Student: The target is dihydrodipicolinate reductase: MKNAFVGGLLAIMSAAPAAAQDYRPVTDKAEFLSLLAGKNLSNRLYAVNLAVSPDGTIAGTGAGWDITGTWSWQDGFFCREMSWGGDPIPYNCQLVEVAGNDMRFTIDQGAGDSASFRLR

The starting antibody Fv is: VH: QVQLVQSGAEVKKPGASVKVSCKASGYNFTSNSINWVRQAPGQGLEWMGWIYPKNGLTNYAQKVQGRVTMTADTSTSTAYMDLRSLRSDDTAVYYCARLRLKESPGDKDVWGQGTTVTVSS VL: DIVMTQTPLSLSVTPGQPASISCKSSQSLRESDFPNLLYWYLQKPGQPPQLLIYKVSDRYSGVPDRFSGSGSGTDFTLKISRVEAEDVGIYYCMQLMAIPHTFGQGTKVEIK

None of these binders has been made or tested, so the structures and binding effects are all predictions.

Numbering each chain sequentially, what does light p.Phe34Asn do?

Tutor: Light Phe34 rests against target Trp84 and Ile89. With asparagine, predicted binding is far weaker. No reliable pose emerges, probably because a small polar amide suits this hydrophobic patch poorly.

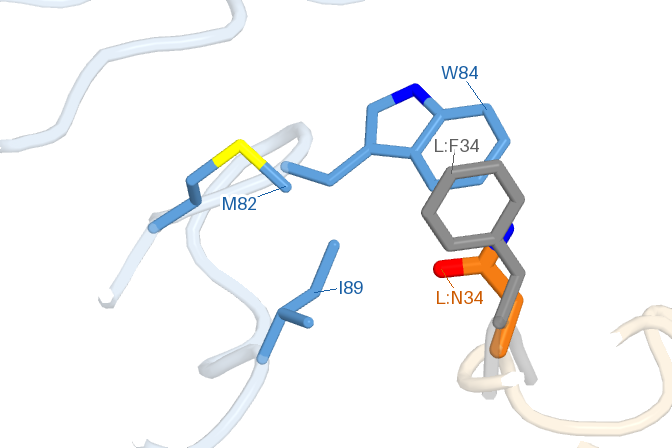
Light p.Phe34Asn (old side chain gray, new orange) beside target Met82, Trp84 and Ile89 (blue). In every panel, a dashed line is a polar contact in that particular model; the text goes by what most predictions agree on, which may be fewer bonds.

Student: And light p.Leu37Ile?

Tutor: The leucine touches target Trp65 and Trp84. This candidate scores level with the baseline, which stays. Isoleucine reaches both rings, so either shape seems adequate.

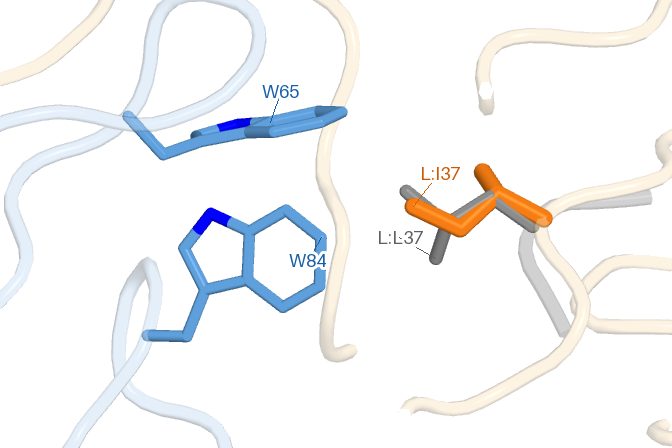
Light p.Leu37Ile with target Trp65 and Trp84.

Student: What about heavy p.Trp50Gln/p.Leu101Asp/p.Lys102Tyr with light p.Met97Tyr?

Tutor: Heavy Trp50 covers target Ala63 and Gly64, heavy Leu101 meets target Trp65, Trp84 and Asp87, heavy Lys102 also meets Asp87, and light Met97 touches target Tyr46. Predicted affinity decreases. Both new tyrosines make contacts, but the glutamine and aspartate only graze the target, and the pose moves. Lost hydrophobic contact may be responsible, though no mutation is isolated.

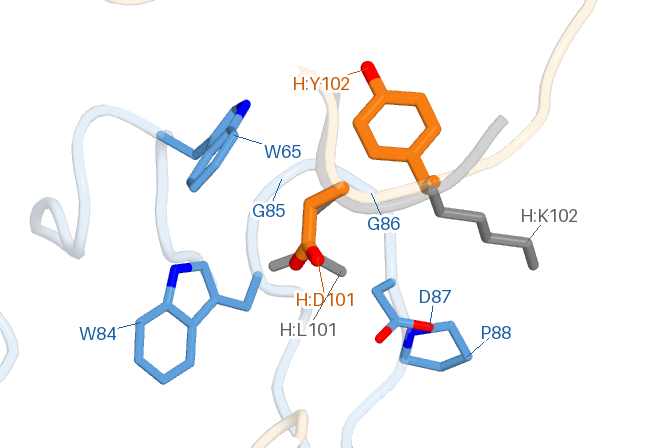
Heavy p.Leu101Asp/p.Lys102Tyr with target Trp65, Trp84 and Asp87.

Student: How does light p.Ser32Thr/p.Asp33Tyr/p.Leu37Glu/p.Ile99Val fare?

Tutor: Light Ser32 skims the target, Asp33 forms a salt bridge with target Arg80, light Leu37 meets the two tryptophans, and light Ile99 hydrogen-bonds to target Leu45, backbone to backbone. The calculation strongly disfavors this candidate. It has no dependable pose; removing the bridge and placing charge against aromatic rings are both plausible causes.

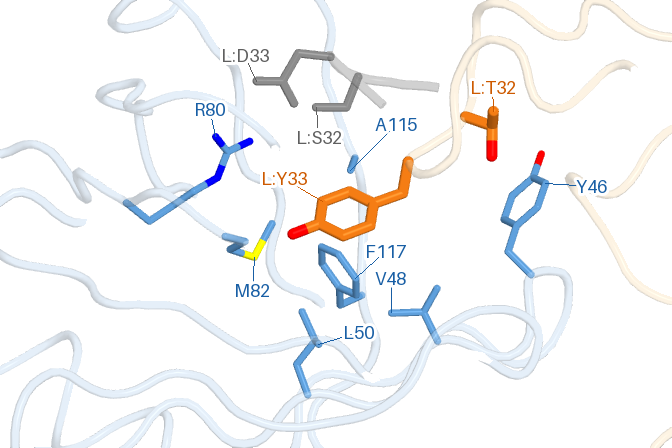
Light p.Ser32Thr/p.Asp33Tyr, overlaid on the baseline pose, with target Tyr46 and Arg80.

Student: And heavy p.Asn32Val with light p.Asp33Ile/p.Pro35His/p.Lys55Arg?

Tutor: Heavy Asn32 brushes target Gly64 and Trp65. Light Asp33 and Lys55 pair with target Arg80 and Asp87, and light Pro35 lies against target Trp84. Predicted binding is much weaker. With no trustworthy pose, losing the aspartate's charge or the proline's rigidity is only a possible explanation.

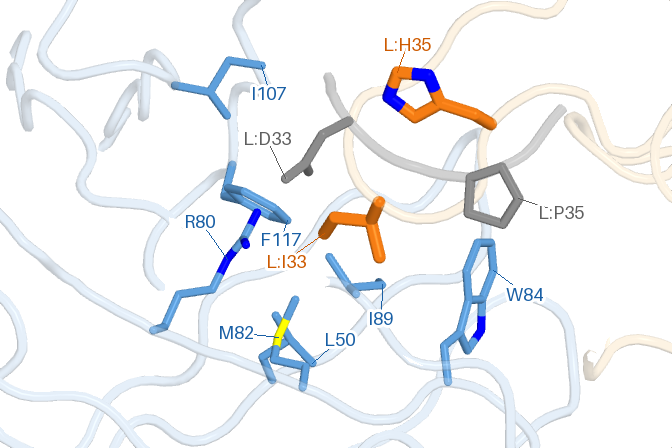
Light p.Asp33Ile/p.Pro35His, overlaid on the baseline pose, with target Arg80 and Trp84.

Student: What happens with light p.Glu31Phe?

Tutor: The glutamate leans on target Tyr46. Predicted affinity increases, making this the baseline. Phenylalanine keeps that contact and adds target Asn43, Ala115 and Phe117, suggesting that this largely nonpolar patch prefers an uncharged, hydrophobic partner.

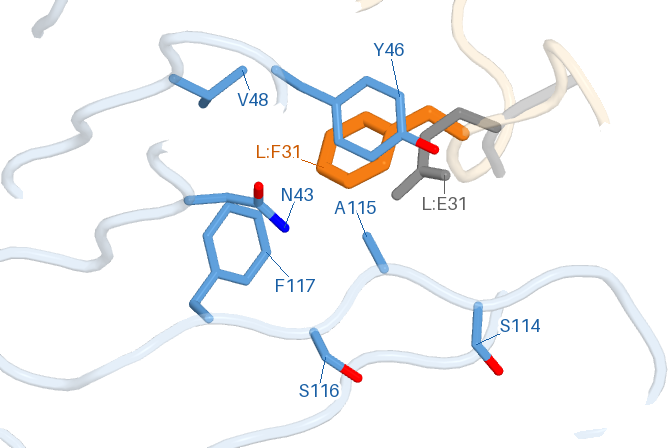
Light p.Glu31Phe with target Asn43, Tyr46, Ala115 and Phe117.

Student: And light p.Phe31Tyr, on that same patch?

Tutor: Predicted binding is about unchanged, so phenylalanine stays. Tyrosine hydrogen-bonds to target Asn43 and the Ser116 backbone but loses Phe117. The new bonds may only repay the cost of taking the hydroxyl out of water.

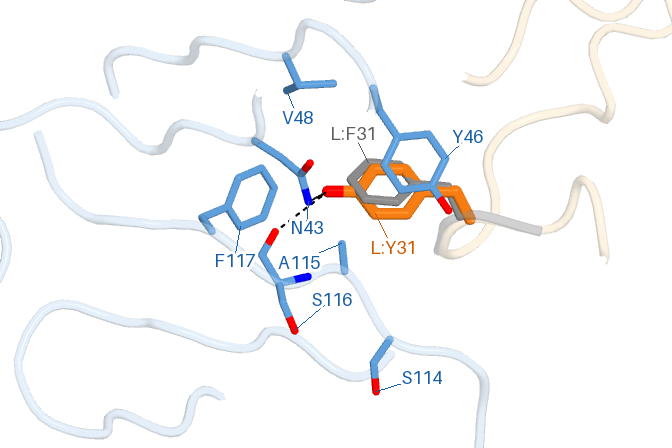
Light p.Phe31Tyr with target Asn43, Tyr46 and Ser116.

Student: What of heavy p.Lys102Asn with light p.Phe31Ile/p.Ser32Phe/p.Met97Leu?

Tutor: Heavy Lys102 touches target Gly86 and Asp87, light Phe31 and Met97 share target Tyr46, and light Ser32 makes a backbone hydrogen bond with target Ser114. The candidate scores far below the baseline. Isoleucine retains only Tyr46, while the new phenylalanine spreads over target Phe105, Ile107 and their neighbors. That ring may be too bulky, but the contacts don't settle the cause.

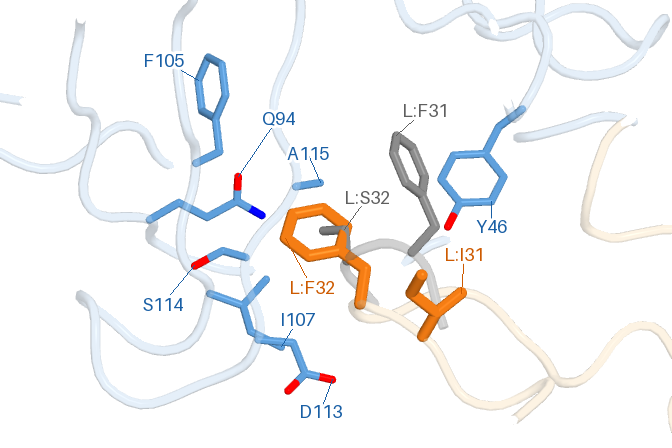
Light p.Phe31Ile/p.Ser32Phe with target Tyr46, Phe105 and Ile107.

Student: And heavy p.Arg100Ile with light p.Ser32Met?

Tutor: Heavy Arg100 hardly reaches target Trp65, and light Ser32 has that backbone bond. The calculation favors this pair, which is carried forward. Isoleucine remains peripheral, while methionine settles against target Phe105, Ile107, Ala115 and Phe117. A flexible nonpolar chain plausibly suits that surface, although either mutation could contribute.

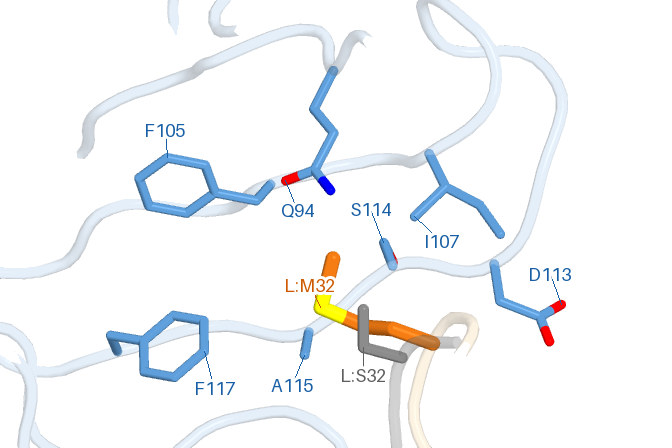
Light p.Ser32Met with target Phe105, Ile107, Ala115 and Phe117.

Student: What does heavy p.Leu57Asn do?

Tutor: The leucine just grazes target Thr61. Predicted affinity holds steady, and the baseline stays. Asparagine makes no lasting contact, so this position probably contributes little.

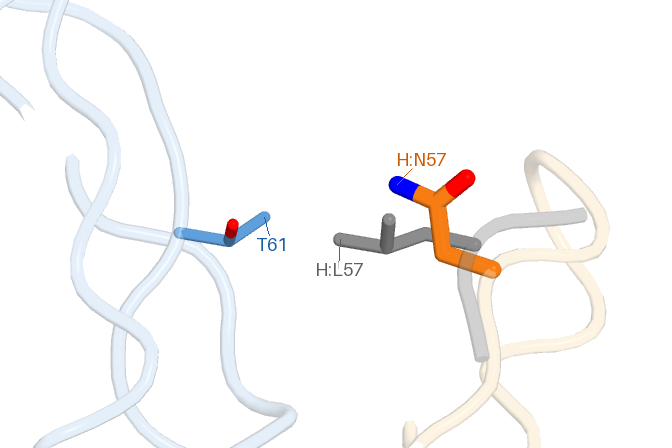
Heavy p.Leu57Asn with target Thr61.

Student: How about heavy p.Ser33Thr/p.Lys108Pro with light p.Asn36Glu/p.Leu96Pro?

Tutor: Heavy Ser33 has a backbone bond with target Gly64, light Leu96 skims target Ala63 and Trp65, and the other two lack stable contacts. Predicted binding is stronger, and all four join the baseline. Light Pro96 sits against target Trp65, while heavy Thr33 touches target Gly64 without the bond. The other two still make no steady contact. The prolines might stiffen their loops helpfully, but no single mutation can be credited.

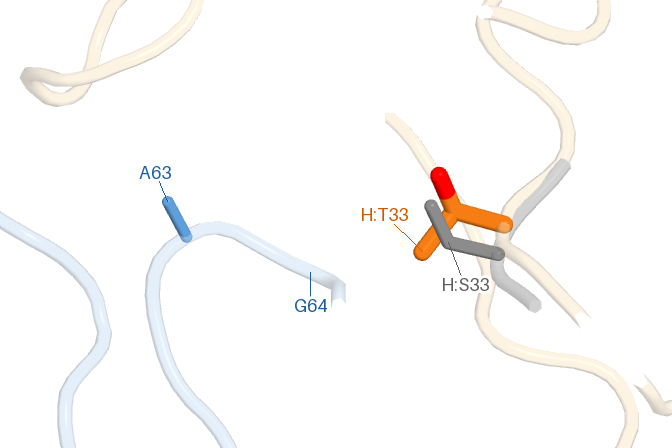
Heavy p.Ser33Thr with target Ala63 and Gly64.

Student: And heavy p.Asn32Ile/p.Leu99Ile/p.Ile100Val with light p.Met32Leu?

Tutor: Heavy Asn32 now hydrogen-bonds to target Trp65, which heavy Leu99 and Ile100 brush, and light Met32 occupies its nonpolar patch. The candidate scores about even and is not kept. Heavy Ile32 touches Trp65, heavy Ile99 bonds to it through the backbone, and light Leu32 meets target Ile107, Ser114 and Ala115. Gains and losses may cancel.

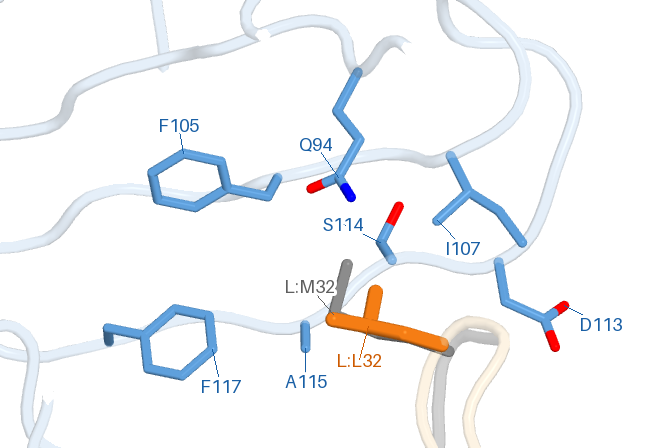
Light p.Met32Leu with target Phe105, Ile107 and Ala115.

Student: What about heavy p.Thr33Leu with light p.Asp33Tyr/p.Phe34Leu/p.Ala98Phe?

Tutor: Heavy Thr33 touches target Gly64, and light Asp33 pairs with target Arg80. Light Phe34 now spans target Ile67, Met82, Trp84 and Ile89, and light Ala98 meets target Leu45 and Tyr46. Predicted affinity decreases sharply. The salt bridge disappears, as does one between heavy Lys54 and target Asp66, and light Leu34 keeps only target Trp84 and Ile89. The lost charge pairs are plausible contributors.

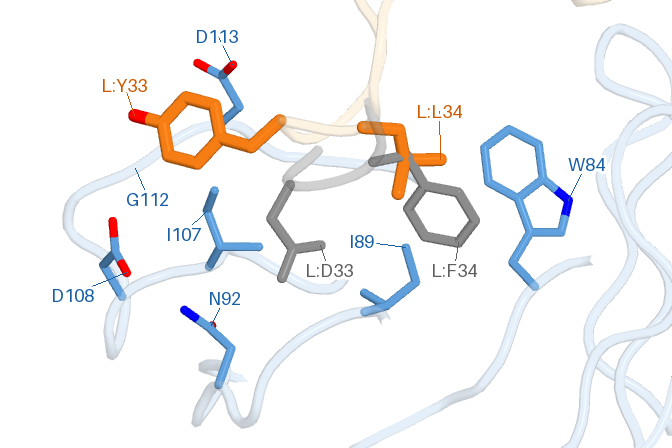
Light p.Asp33Tyr/p.Phe34Leu with target Trp84, Ile89 and Ile107.

Student: And heavy p.Leu101Val with light p.Ala98Tyr?

Tutor: The leucine lies against target Trp65, Trp84 and Asp87, the alanine against target Leu45 and Tyr46. The calculation shows no clear preference, so the baseline stands. Those contacts persist, and tyrosine adds a hydrogen bond to Tyr46. Both positions appear to tolerate a change in size.

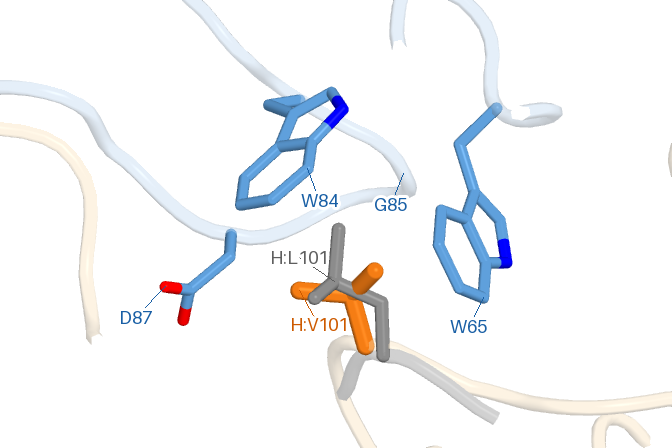
Heavy p.Leu101Val with target Trp65, Trp84 and Asp87.

Student: How does light p.Pro35Val/p.His101Tyr do?

Tutor: The proline rests on target Trp84 and Ile89, while the histidine scarcely reaches target Ala63. Predicted binding is far weaker. Valine keeps Trp84 and tyrosine bonds to the Ala63 backbone, but the pose moves. Light Phe31 and Met32 lose some hydrophobic partners, and light Asp33 approaches the like-charged target Asp113. Proline may hold this loop in shape, though the tyrosine could also drive the shift.

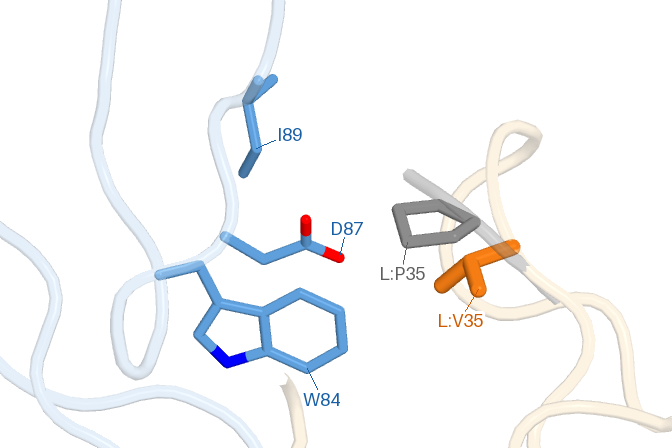
Light p.Pro35Val with target Trp84, Asp87 and Ile89.

Student: What of heavy p.Leu101Ile with light p.Phe31Leu/p.Phe34Met/p.Met97Leu?

Tutor: Heavy Leu101 and light Phe34 sit as before, light Phe31 covers target Tyr46, Val48, Ala115 and Phe117, and light Met97 touches target Tyr46 and Trp84. Predicted affinity is essentially unchanged, and the baseline remains. Heavy Ile101 and light Leu97 preserve their contacts, but light Leu31 keeps only target Tyr46, and light Met34 only target Trp84 and Ile89. Sizeable nonpolar chains may suffice, perhaps helped by new hydrogen bonds from heavy Thr33 and Leu99.

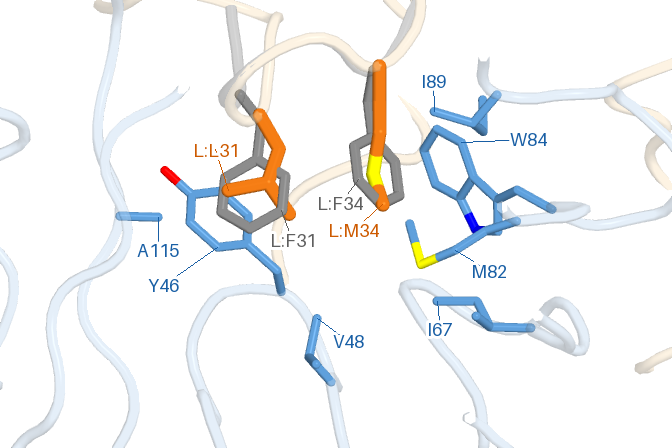
Light p.Phe31Leu/p.Phe34Met with target Tyr46, Trp84 and Ile89.

Student: And light p.Phe31Tyr/p.Phe34Gly, replacing those same two rings?

Tutor: This scores far below the baseline. Tyrosine holds most of its patch, but glycine only grazes target Ile89. Since tyrosine alone is neutral in an earlier baseline, the missing side chain at light 34 is the likelier cause.

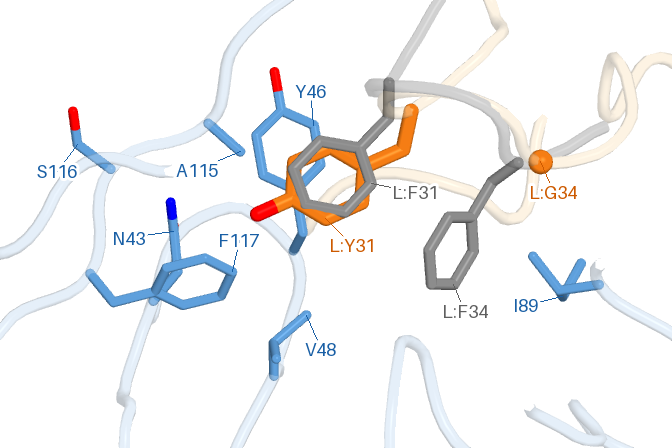
Light p.Phe31Tyr/p.Phe34Gly with target Tyr46, Val48 and Ile89.

Student: Which design comes out best overall?

Tutor: The one carrying heavy p.Ser33Thr/p.Arg100Ile/p.Lys108Pro and light p.Glu31Phe/p.Ser32Met/p.Asn36Glu/p.Leu96Pro. Its predicted binding is far stronger than the starting design's, and its interface is confidently modelled.

Its sequence is: VH: QVQLVQSGAEVKKPGASVKVSCKASGYNFTSNTINWVRQAPGQGLEWMGWIYPKNGLTNYAQKVQGRVTMTADTSTSTAYMDLRSLRSDDTAVYYCARLILKESPGDPDVWGQGTTVTVSS VL: DIVMTQTPLSLSVTPGQPASISCKSSQSLRFMDFPELLYWYLQKPGQPPQLLIYKVSDRYSGVPDRFSGSGSGTDFTLKISRVEAEDVGIYYCMQPMAIPHTFGQGTKVEIK

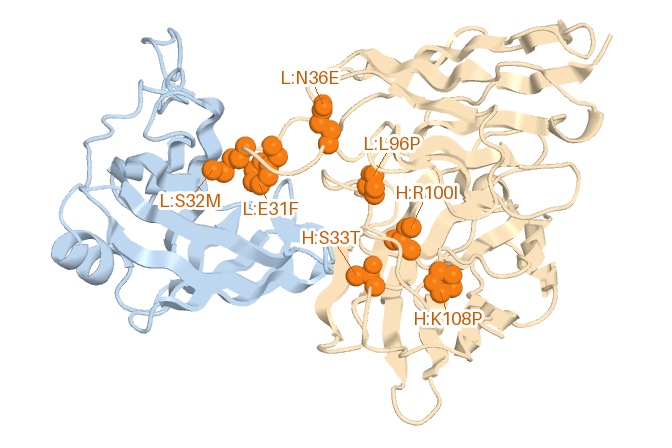
The final complex, with the target pale blue, the binder pale orange and the mutated side chains as orange spheres.

Student: So what does this target want from a binder?

Tutor: The predictions favor a largely hydrophobic first light-chain CDR loop. That means phenylalanine or tyrosine at light 31 against target Tyr46, methionine at light 32 near target Ile107, and phenylalanine at light 34 against target Trp84 and Ile89. In combinations, leucine is tolerated at light 31 or 32, and methionine at light 34.

They also favor aliphatic residues at light 37 and heavy 101, over target Trp65 and Trp84. Light Pro35 and the salt bridges from light Asp33 and Lys55 to target Arg80 and Asp87 look worth keeping, although that evidence comes from combined mutations.

The calculations argue against a tiny or small polar residue at light 34 and, less certainly, against acids facing the two target tryptophans or a bulky ring at light 32. Extra hydrogen bonds alone bring no clear predicted gain.